# Fitting a minibinder to a strand edge and a hydrophobic patch

The edge of a β-sheet offers backbone groups that a partner can satisfy only by lining up with them precisely, while a nonpolar surface calls for side chains of complementary shape. The site on the bacterial UPF0102 protein E3J79_02255 posed both problems at once.

Target sequence: MITKQKALGNRGEKLVADKLEKQGFTILARNYRKQFGEIDLIASNKDLLIFVEVKLRSSNNIDLAELIVPVKQRRISAAAKAYIAEKNYTNKFCRFDVALIYTAADTPCITYIANAFYVCD

Starting minibinder, 77 residues: MVRRESGNSLVIEGPDADGAVRLTLSGPVTEADRRFAQRAMRRARLRDLRAWLRLLKELVRYAIRQGRIDVTIERLR

This is the structural model for those sequences.
Amino acid sequence: MITKQKALGNRGEKLVADKLEKQGFTILARNYRKQFGEIDLIASNKDLLIFVEVKLRSSNNIDLAELIVPVKQRRISAAAKAYIAEKNYTNKFCRFDVALIYTAADTPCITYIANAFYVCD
Amino acid sequence: MVRRESGNSLVIEGPDADGAVRLTLSGPVTEADRRFAQRAMRRARLRDLRAWLRLLKELVRYAIRQGRIDVTIERLR
């Protein structure tokens, strides 16, 4: 069943996906999940393959140090490596991004942090 | 620190002249928004990395308060 938080999360992911499509990205996967990790959105354009974590925020205070903790970075990295291997992507630069969605106002705004962290082992 | 304007966007790159981070405020961006950013940038220019991070936080918080401005932060290197 969908809770209010899950419904808001789904709306946030759609907003980010729409923004990426307007920027020329094709959405390749949503909620890509493996036993060892998961990724909210995977998208690509001609040169880039990006892996996006979407986070909801309810306050207008921002703390850039609230990006992805190291444990989560490793899980996202592991899922990204699996995706690359599964789809045989070889000629694209990979990037890990974070999208922050502020839901307190009637019109949600996106703070998008491109290249938020590097792949980690 | 480098500021660029185009259409419905305002781009700021820093913390130094070579730019390591690009912050983009995108539309609609009003003249008042541009003046706010200019004042914030002047306060930050005489400072170190901490001042740059505070500038980024200040501009993001401002954009959230406006409710109409999206923010993109990109690490260039």

In the starting model, Val71, Ile73 and Arg75 of the binder's fourth strand formed backbone hydrogen bonds with target Ile110, Tyr112 and Ala114. The binder's second helix rested against target Asn60, Ile62, Leu64 and Tyr102.

Each mutant was made from, and compared with, the best design so far, called the template. All structures and effects described here came from computation, and none was measured in the laboratory.

## 1. T72S/I73R/E74Q

With T72S/I73R/E74Q, computed binding went down sharply. Binder Ile73 had paired with target Tyr112 and Ala114 and leaned on Ile113, while binder Glu74 met Ala114 and binder Thr72 made only slight contact. The mutant could not be placed reliably. A charge in place of nonpolar Ile73 was a plausible cause, though it was not tested alone.

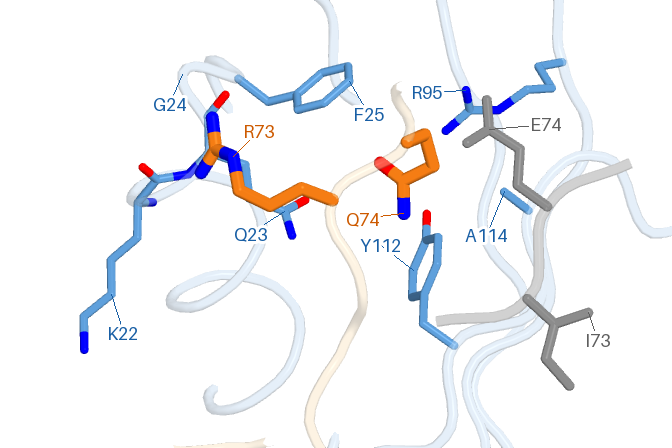
I73R and E74Q overlaid on the template's pose near target Arg95, Tyr112 and Ala114, with old side chains gray, new ones orange and target residues blue. In every panel, a dashed line is a polar contact in that particular model; some don't hold up in repeat predictions, and the text doesn't count them.

## 2. T72E/I73P

T72E/I73P was predicted to destabilize the complex, and no dependable binding mode emerged. Proline lacks an amide hydrogen and fits poorly within a strand, so it probably could not sustain the pairing of binder Ile73 with target Tyr112 and Ala114. The glutamate's share was unresolved.

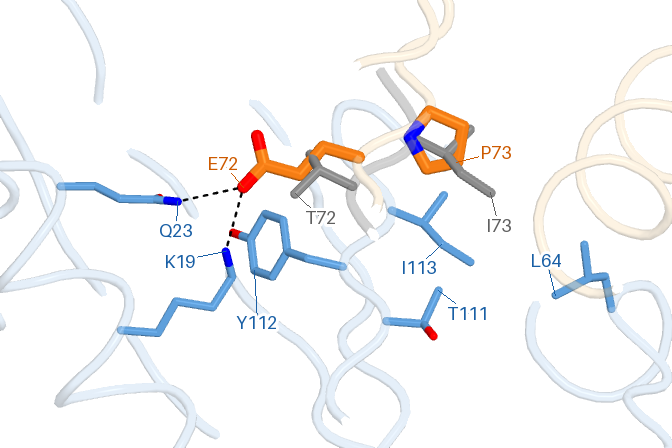
I73P and T72E beside target Lys19, Thr111, Tyr112 and Ile113.

## 3. R68L

The R68L mutant was expected to be a weaker binder. Arg68, in the loop before the binder's fourth strand, had only grazed target Cys109, yet leucine left the binder's position uncertain. So faint a contact did not explain the loss.

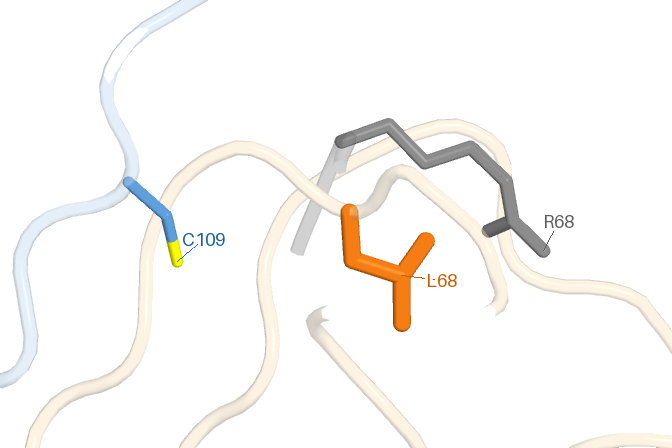
R68L next to target Cys109.

## 4. K57V/R77K

K57V/R77K raised computed binding and gave a new template. Binder Val57 lay against target Leu64, as the lysine had, while binder Lys77 lost the backbone hydrogen bond to target Tyr118.

Elsewhere, binder Leu53 and Ile73 gained contact with target Ile68 and Leu67, respectively, and binder Arg75 exchanged contact with target Tyr118 for a hydrogen bond to the Ile68 backbone. A closer nonpolar fit may have helped, but neither substitution could be credited alone.

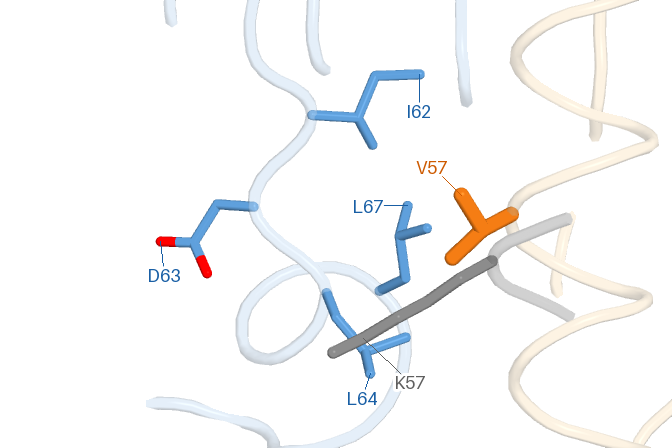
K57V facing target Ile62, Asp63, Leu64 and Leu67.

## 5. I69D

I69D was predicted to destabilize the complex severely. Ile69, in the binder's loop, had made only glancing contact with target Cys109, and the mutant had no trustworthy pose. Exchanging a hydrocarbon for a carboxylate was costly in this template, although the contacts did not show why.

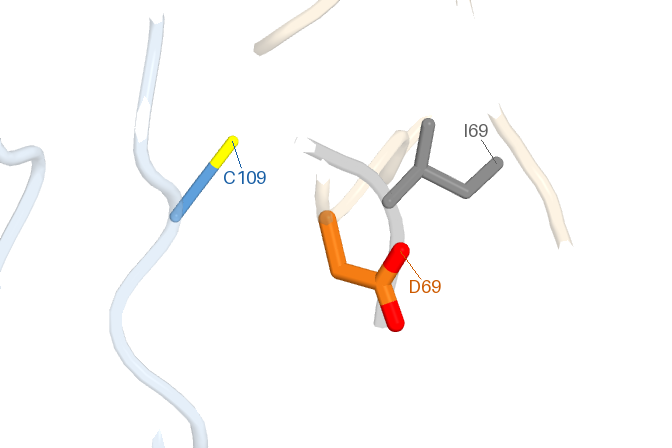
I69D near target Cys109.

## 6. V60L/R61F/K77P

Computed binding fell with V60L/R61F/K77P. Binder Phe61 kept the arginine's contact with target Ile62, but binder Leu60 left that residue and merely brushed target Leu64 and Thr111. Binder Pro77 found no lasting partner.

Binder Leu53, Val57 and Ile73 also lost their contacts with target Ile68, Leu64 and Leu67. The bulkier helix residues may have disturbed the fit across this patch.

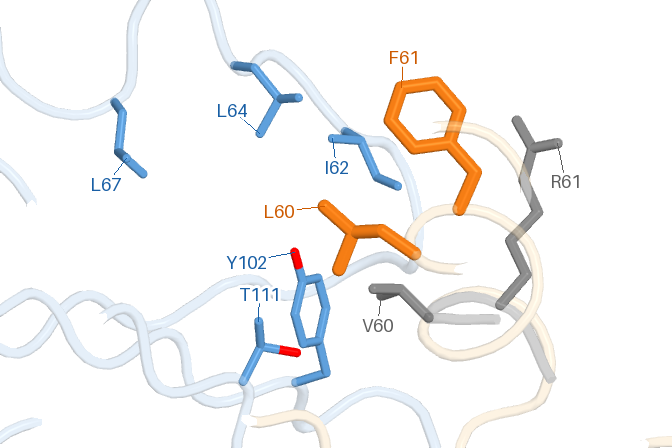
V60L and R61F among target Ile62, Leu64, Tyr102 and Thr111.

## 7. L56K/R61Y/G67P

L56K/R61Y/G67P was expected to give a much weaker binder. In the template, binder Arg61 had rested on target Ile62, while binder Leu56 skimmed target Ile68 and binder Gly67 lay near target Thr107 and Cys109. No reliable complex was obtained. A charge near nonpolar surface or a stiffened loop could each have contributed, as could the tyrosine.

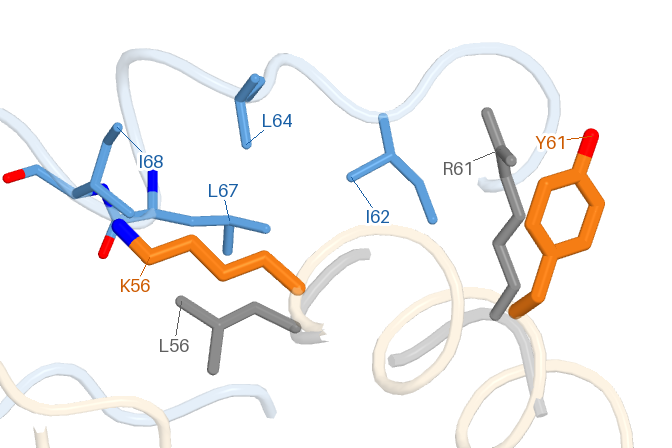
R61Y and L56K overlaid on the template's pose, with target Ile62, Leu64, Leu67 and Ile68.

## 8. R34Y/V57K/K77R

R34Y/V57K/K77R lowered computed binding steeply and left the pose undetermined. It reversed both substitutions of mutant 4 and added a tyrosine in the binder's first helix, where Arg34 had no consistent target contact. Undoing the earlier gain probably mattered, but the contacts did not account for so large a drop.

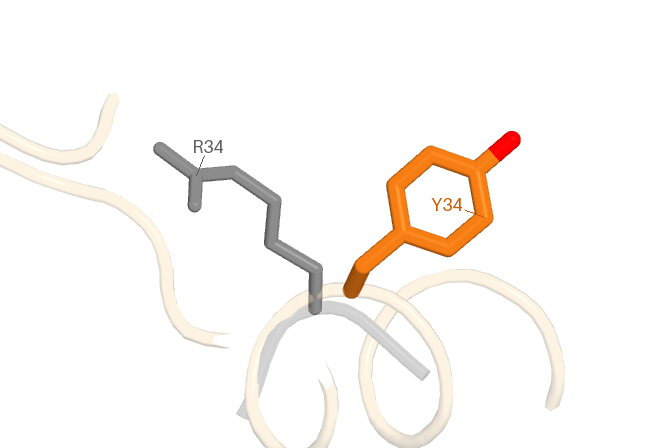
R34Y overlaid on the template's pose, with no target residue near enough to draw.

## 9. G19S/Q38E/K77R

G19S/Q38E/K77R was predicted to stabilize the complex and became the template, retaining Val57. Binder positions 19 and 38 had no persistent target contact before or after, and binder Arg77, like the lysine, only brushed target Tyr118.

Binder Trp52 and Leu56 now settled on target Ile113, and binder Val60 reached target Leu100. Meanwhile, binder Asp70 and Arg75 lost hydrogen bonds to target Ile110 and Ile68, and binder Ile73 left target Leu67. Better helix packing may have outweighed these losses, though how the substitutions produced it was unclear.

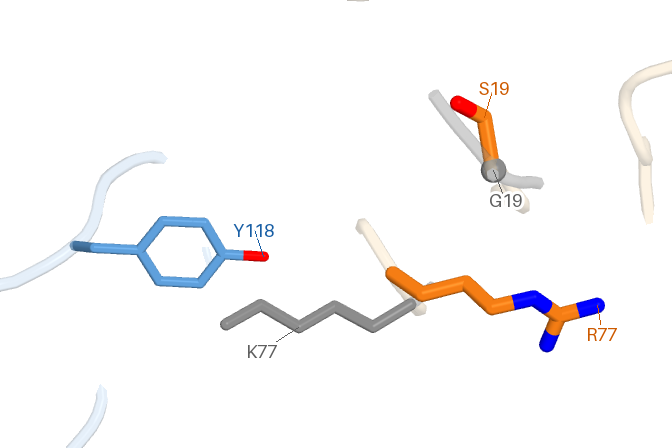
K77R and G19S, shown with target Tyr118.

## 10. L53I/L56R

With L53I/L56R, computed binding went down. Binder Leu53 had fitted against target Ile68, and binder Leu56 against target Leu67 and Ile113. Both replacements made only marginal contacts, and binder Trp52 and Val60 slipped off target Ile113 and Leu100. This nonpolar surface probably suited arginine poorly, although isoleucine's different branching may also have counted.

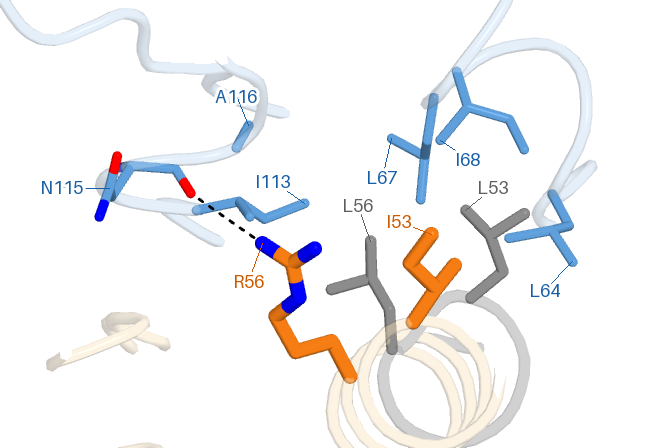
L56R and L53I near target Leu64, Leu67, Ile68 and Ile113.

## 11. R61K/I64M/T72A

The R61K/I64M/T72A mutant was expected to bind more weakly. Binder Met64 kept contact with target Tyr102 and added Asn60, while binder position 61 remained peripheral. Alanine removed the hydroxyl of binder Thr72, and the hydrogen bond to target Lys19 disappeared, making this the likeliest source of the loss.

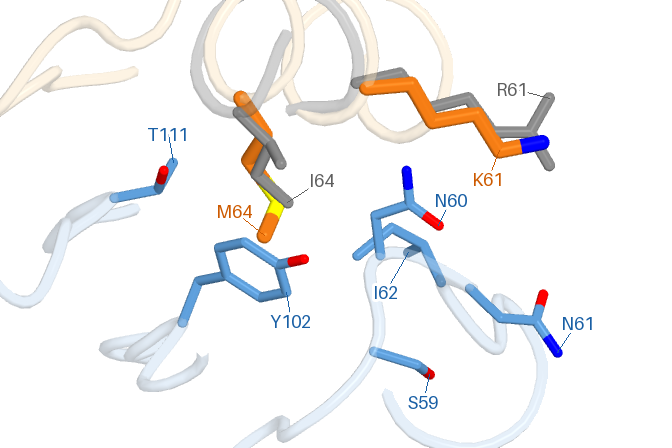
I64M and R61K beside target Asn60, Asn61, Ile62 and Tyr102.

## 12. W52V/V57I/I69S

W52V/V57I/I69S left computed binding essentially unchanged, and the template was kept. Binder Val52 lost the tryptophan's contacts with target Ile113 and Ala116, and binder Leu56 also left Ile113. Binder Val60 gained target Thr111 and Ile113, perhaps in compensation.

Binder Ile57 still met target Leu64. Binder Ser69 gave up packing against target Thr107 but preserved the backbone pairing with Ile110, a bond that does not involve the side chain.

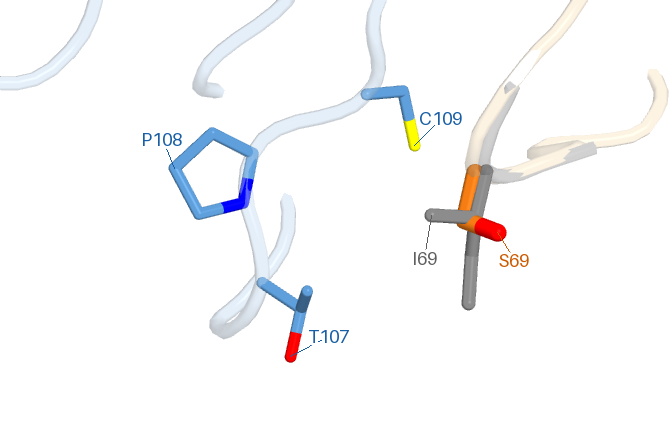
I69S alongside target Thr107, Pro108 and Cys109.

## 13. L53V/E74Q/R75W

L53V/E74Q/R75W was predicted to destabilize the complex. Binder Arg75 had hydrogen-bonded through its backbone to target Ala114 and Asn115, whereas tryptophan engaged target Ile68 and Pro70. Binder position 53 moved from target Ile68 to Ala65, and binder Gln74 stayed on target Ala114.

The binder shifted, and its Trp52, Leu56 and Val60 lost their contacts with target Ile113 or Leu100. The new indole may have favored a different nonpolar patch at the expense of strand pairing.

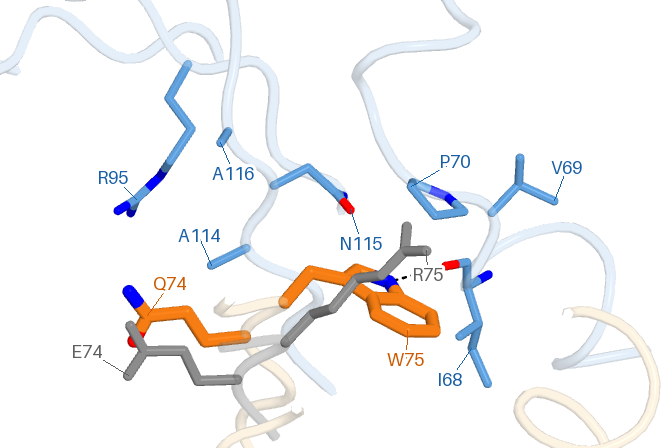
R75W and E74Q with target Ile68, Pro70, Ala114 and Asn115.

## 14. V60F/D70Y

Computed binding declined with V60F/D70Y. Binder Phe60 spread beyond target Leu100 to Asn60, Ile62, Tyr102 and Thr111. Binder Tyr70 lay against target Lys19 and Ile110 but, being uncharged, could not keep the aspartate's salt bridge to that lysine.

Binder Arg75 also lost its pairing with target Ala114, and binder Trp52 left target Ile113. The wider aromatic contacts apparently did not repay these losses.

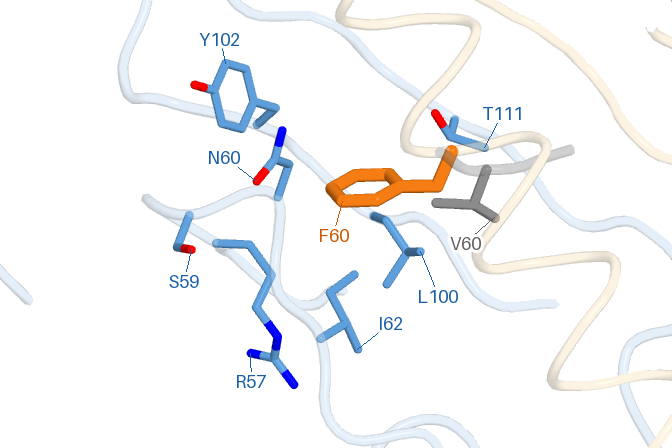
V60F surrounded by target Asn60, Ile62, Leu100, Tyr102 and Thr111.

## 15. I64V/V71A/T72Q

I64V/V71A/T72Q was expected to yield a far weaker binder. Binder Val64 still reached target Tyr102, and binder Ala71 still paired with target Ile110 and Tyr112. However, binder Gln72 lay on Tyr112 without the threonine's hydrogen bond to target Lys19.

Binder Ile69 came away from target Thr107 and Ile110, and binder Trp52 from target Ile113. The smaller side chains and the missing polar bond may together have loosened the interface.

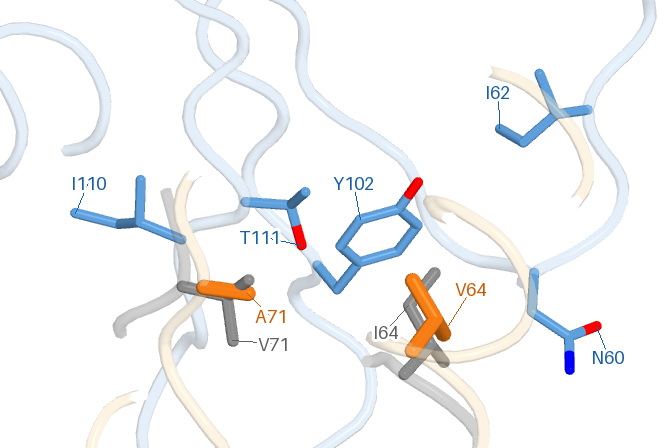
V71A and I64V near target Asn60, Tyr102, Ile110 and Thr111.

## 16. G14N

With G14N, computed binding went up, and the substitution was carried into the template. Position 14, on the binder's second strand, had no stable target contact as either glycine or asparagine. Binder Ile69 lost its contact with target Thr107, which did not explain the improvement.

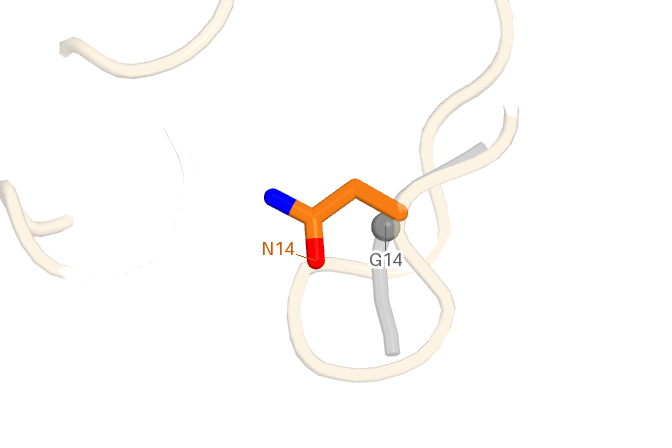
G14N, with no target residue close enough to show.

## 17. W52H/V60N

W52H/V60N was predicted to make the complex less stable. Binder His52 lost the tryptophan's contact with target Ile113, as did binder Leu56, and binder Arg61 lost a hydrogen bond to target Ile62.

The binder's new Asn60 hydrogen-bonded to target Tyr102, Thr111 and the backbone of the target's own Asn60. An amide must shed water to form such bonds, so they may have brought too little net gain to offset the lost packing.

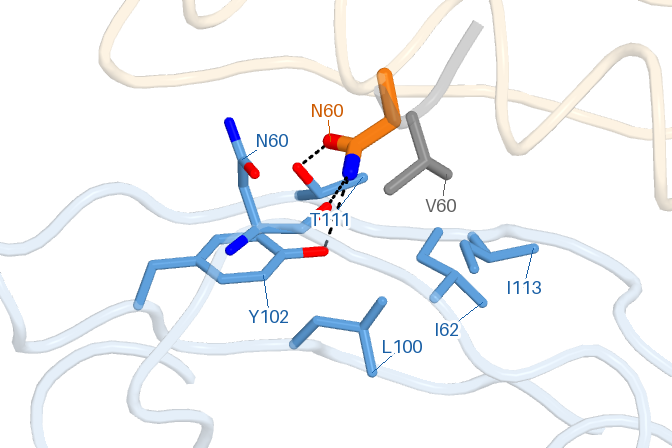
V60N among target Asn60, Ile62, Leu100, Tyr102 and Thr111.

## 18. I12T/V57R/I69D

The I12T/V57R/I69D mutant was expected to be a stronger binder and replaced the template. Binder position 12 stayed off the interface, binder Arg57 only skirted target Ile62 and Leu64, and binder Asp69 kept the backbone pairing with target Ile110.

Binder Trp52 gained a hydrogen bond to the backbone of target Ala116, binder Leu53 reached target Ala65, and binder Val60 traded target Leu100 for Tyr102. Binder Arg61 lost its bond to target Ile62, and binder Arg75 its packing against target Asn115.

I69D alone had been very damaging in mutant 5. Here the loop was already paired with the target, which may have made aspartate tolerable, although the accompanying substitutions could also have compensated.

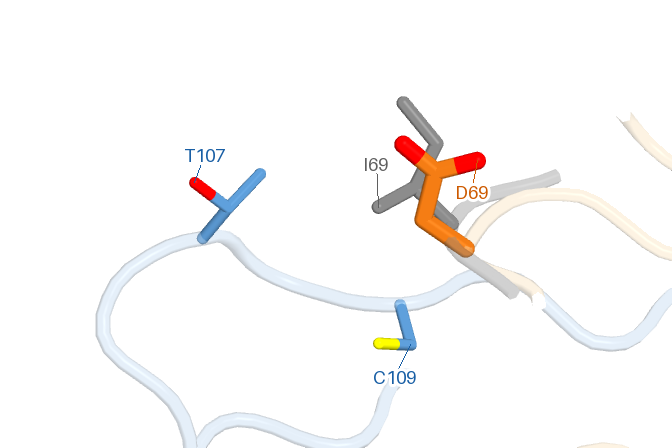
I69D beside target Thr107 and Cys109.

## What the target favored

Mutant 18 was the best design, with a confidently modelled interface and far stronger predicted binding than the start. Its net substitutions were I12T/G14N/G19S/Q38E/K57R/I69D.

Final sequence: MVRRESGNSLVTENPDADSAVRLTLSGPVTEADRRFAERAMRRARLRDLRAWLRLLRELVRYAIRQGRDDVTIERLR

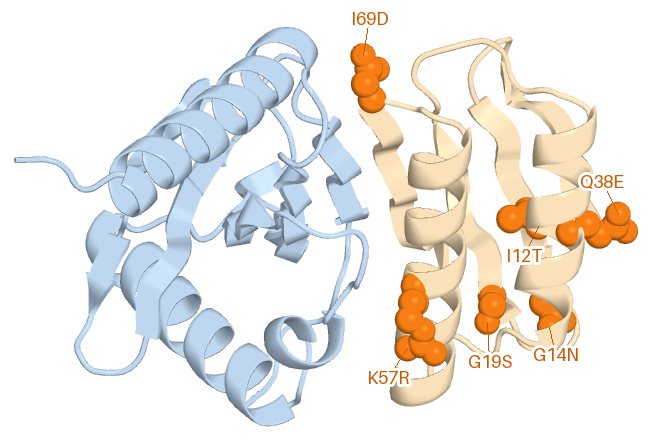
The final complex, with the target pale blue, the binder pale orange and side chains that differ from the start as orange spheres.

The predictions favored continuous backbone pairing of binder positions 69, 71, 73 and 75 with target Ile110, Tyr112 and Ala114. Along that binder strand, they preferred nonpolar, β-branched Val71 and Ile73, the carboxylate of Asp70 and hydroxyl of Thr72 facing target Lys19, and binder Arg75 beside target Asn115 and Tyr118.

On the binder's helix, they favored Trp52, Leu53 and Leu56 over target Leu64, Ile68 and Ile113, with the binder's medium-sized aliphatic Val60 and Ile64 near target Tyr102. Valine at binder position 52 was tolerated in one combination, and the choices at 57 and 69 depended on context.

Designs fared worse when they carried a charge at binder position 56, arginine or proline at 73, a larger or polar residue at 60, or tryptophan at 75, or when they gave up a polar bond to target Lys19. These substitutions were tested in groups, so the individual preferences remained inferences. Every predicted gain left the central contact residues intact and changed positions at the rim of the interface or away from it.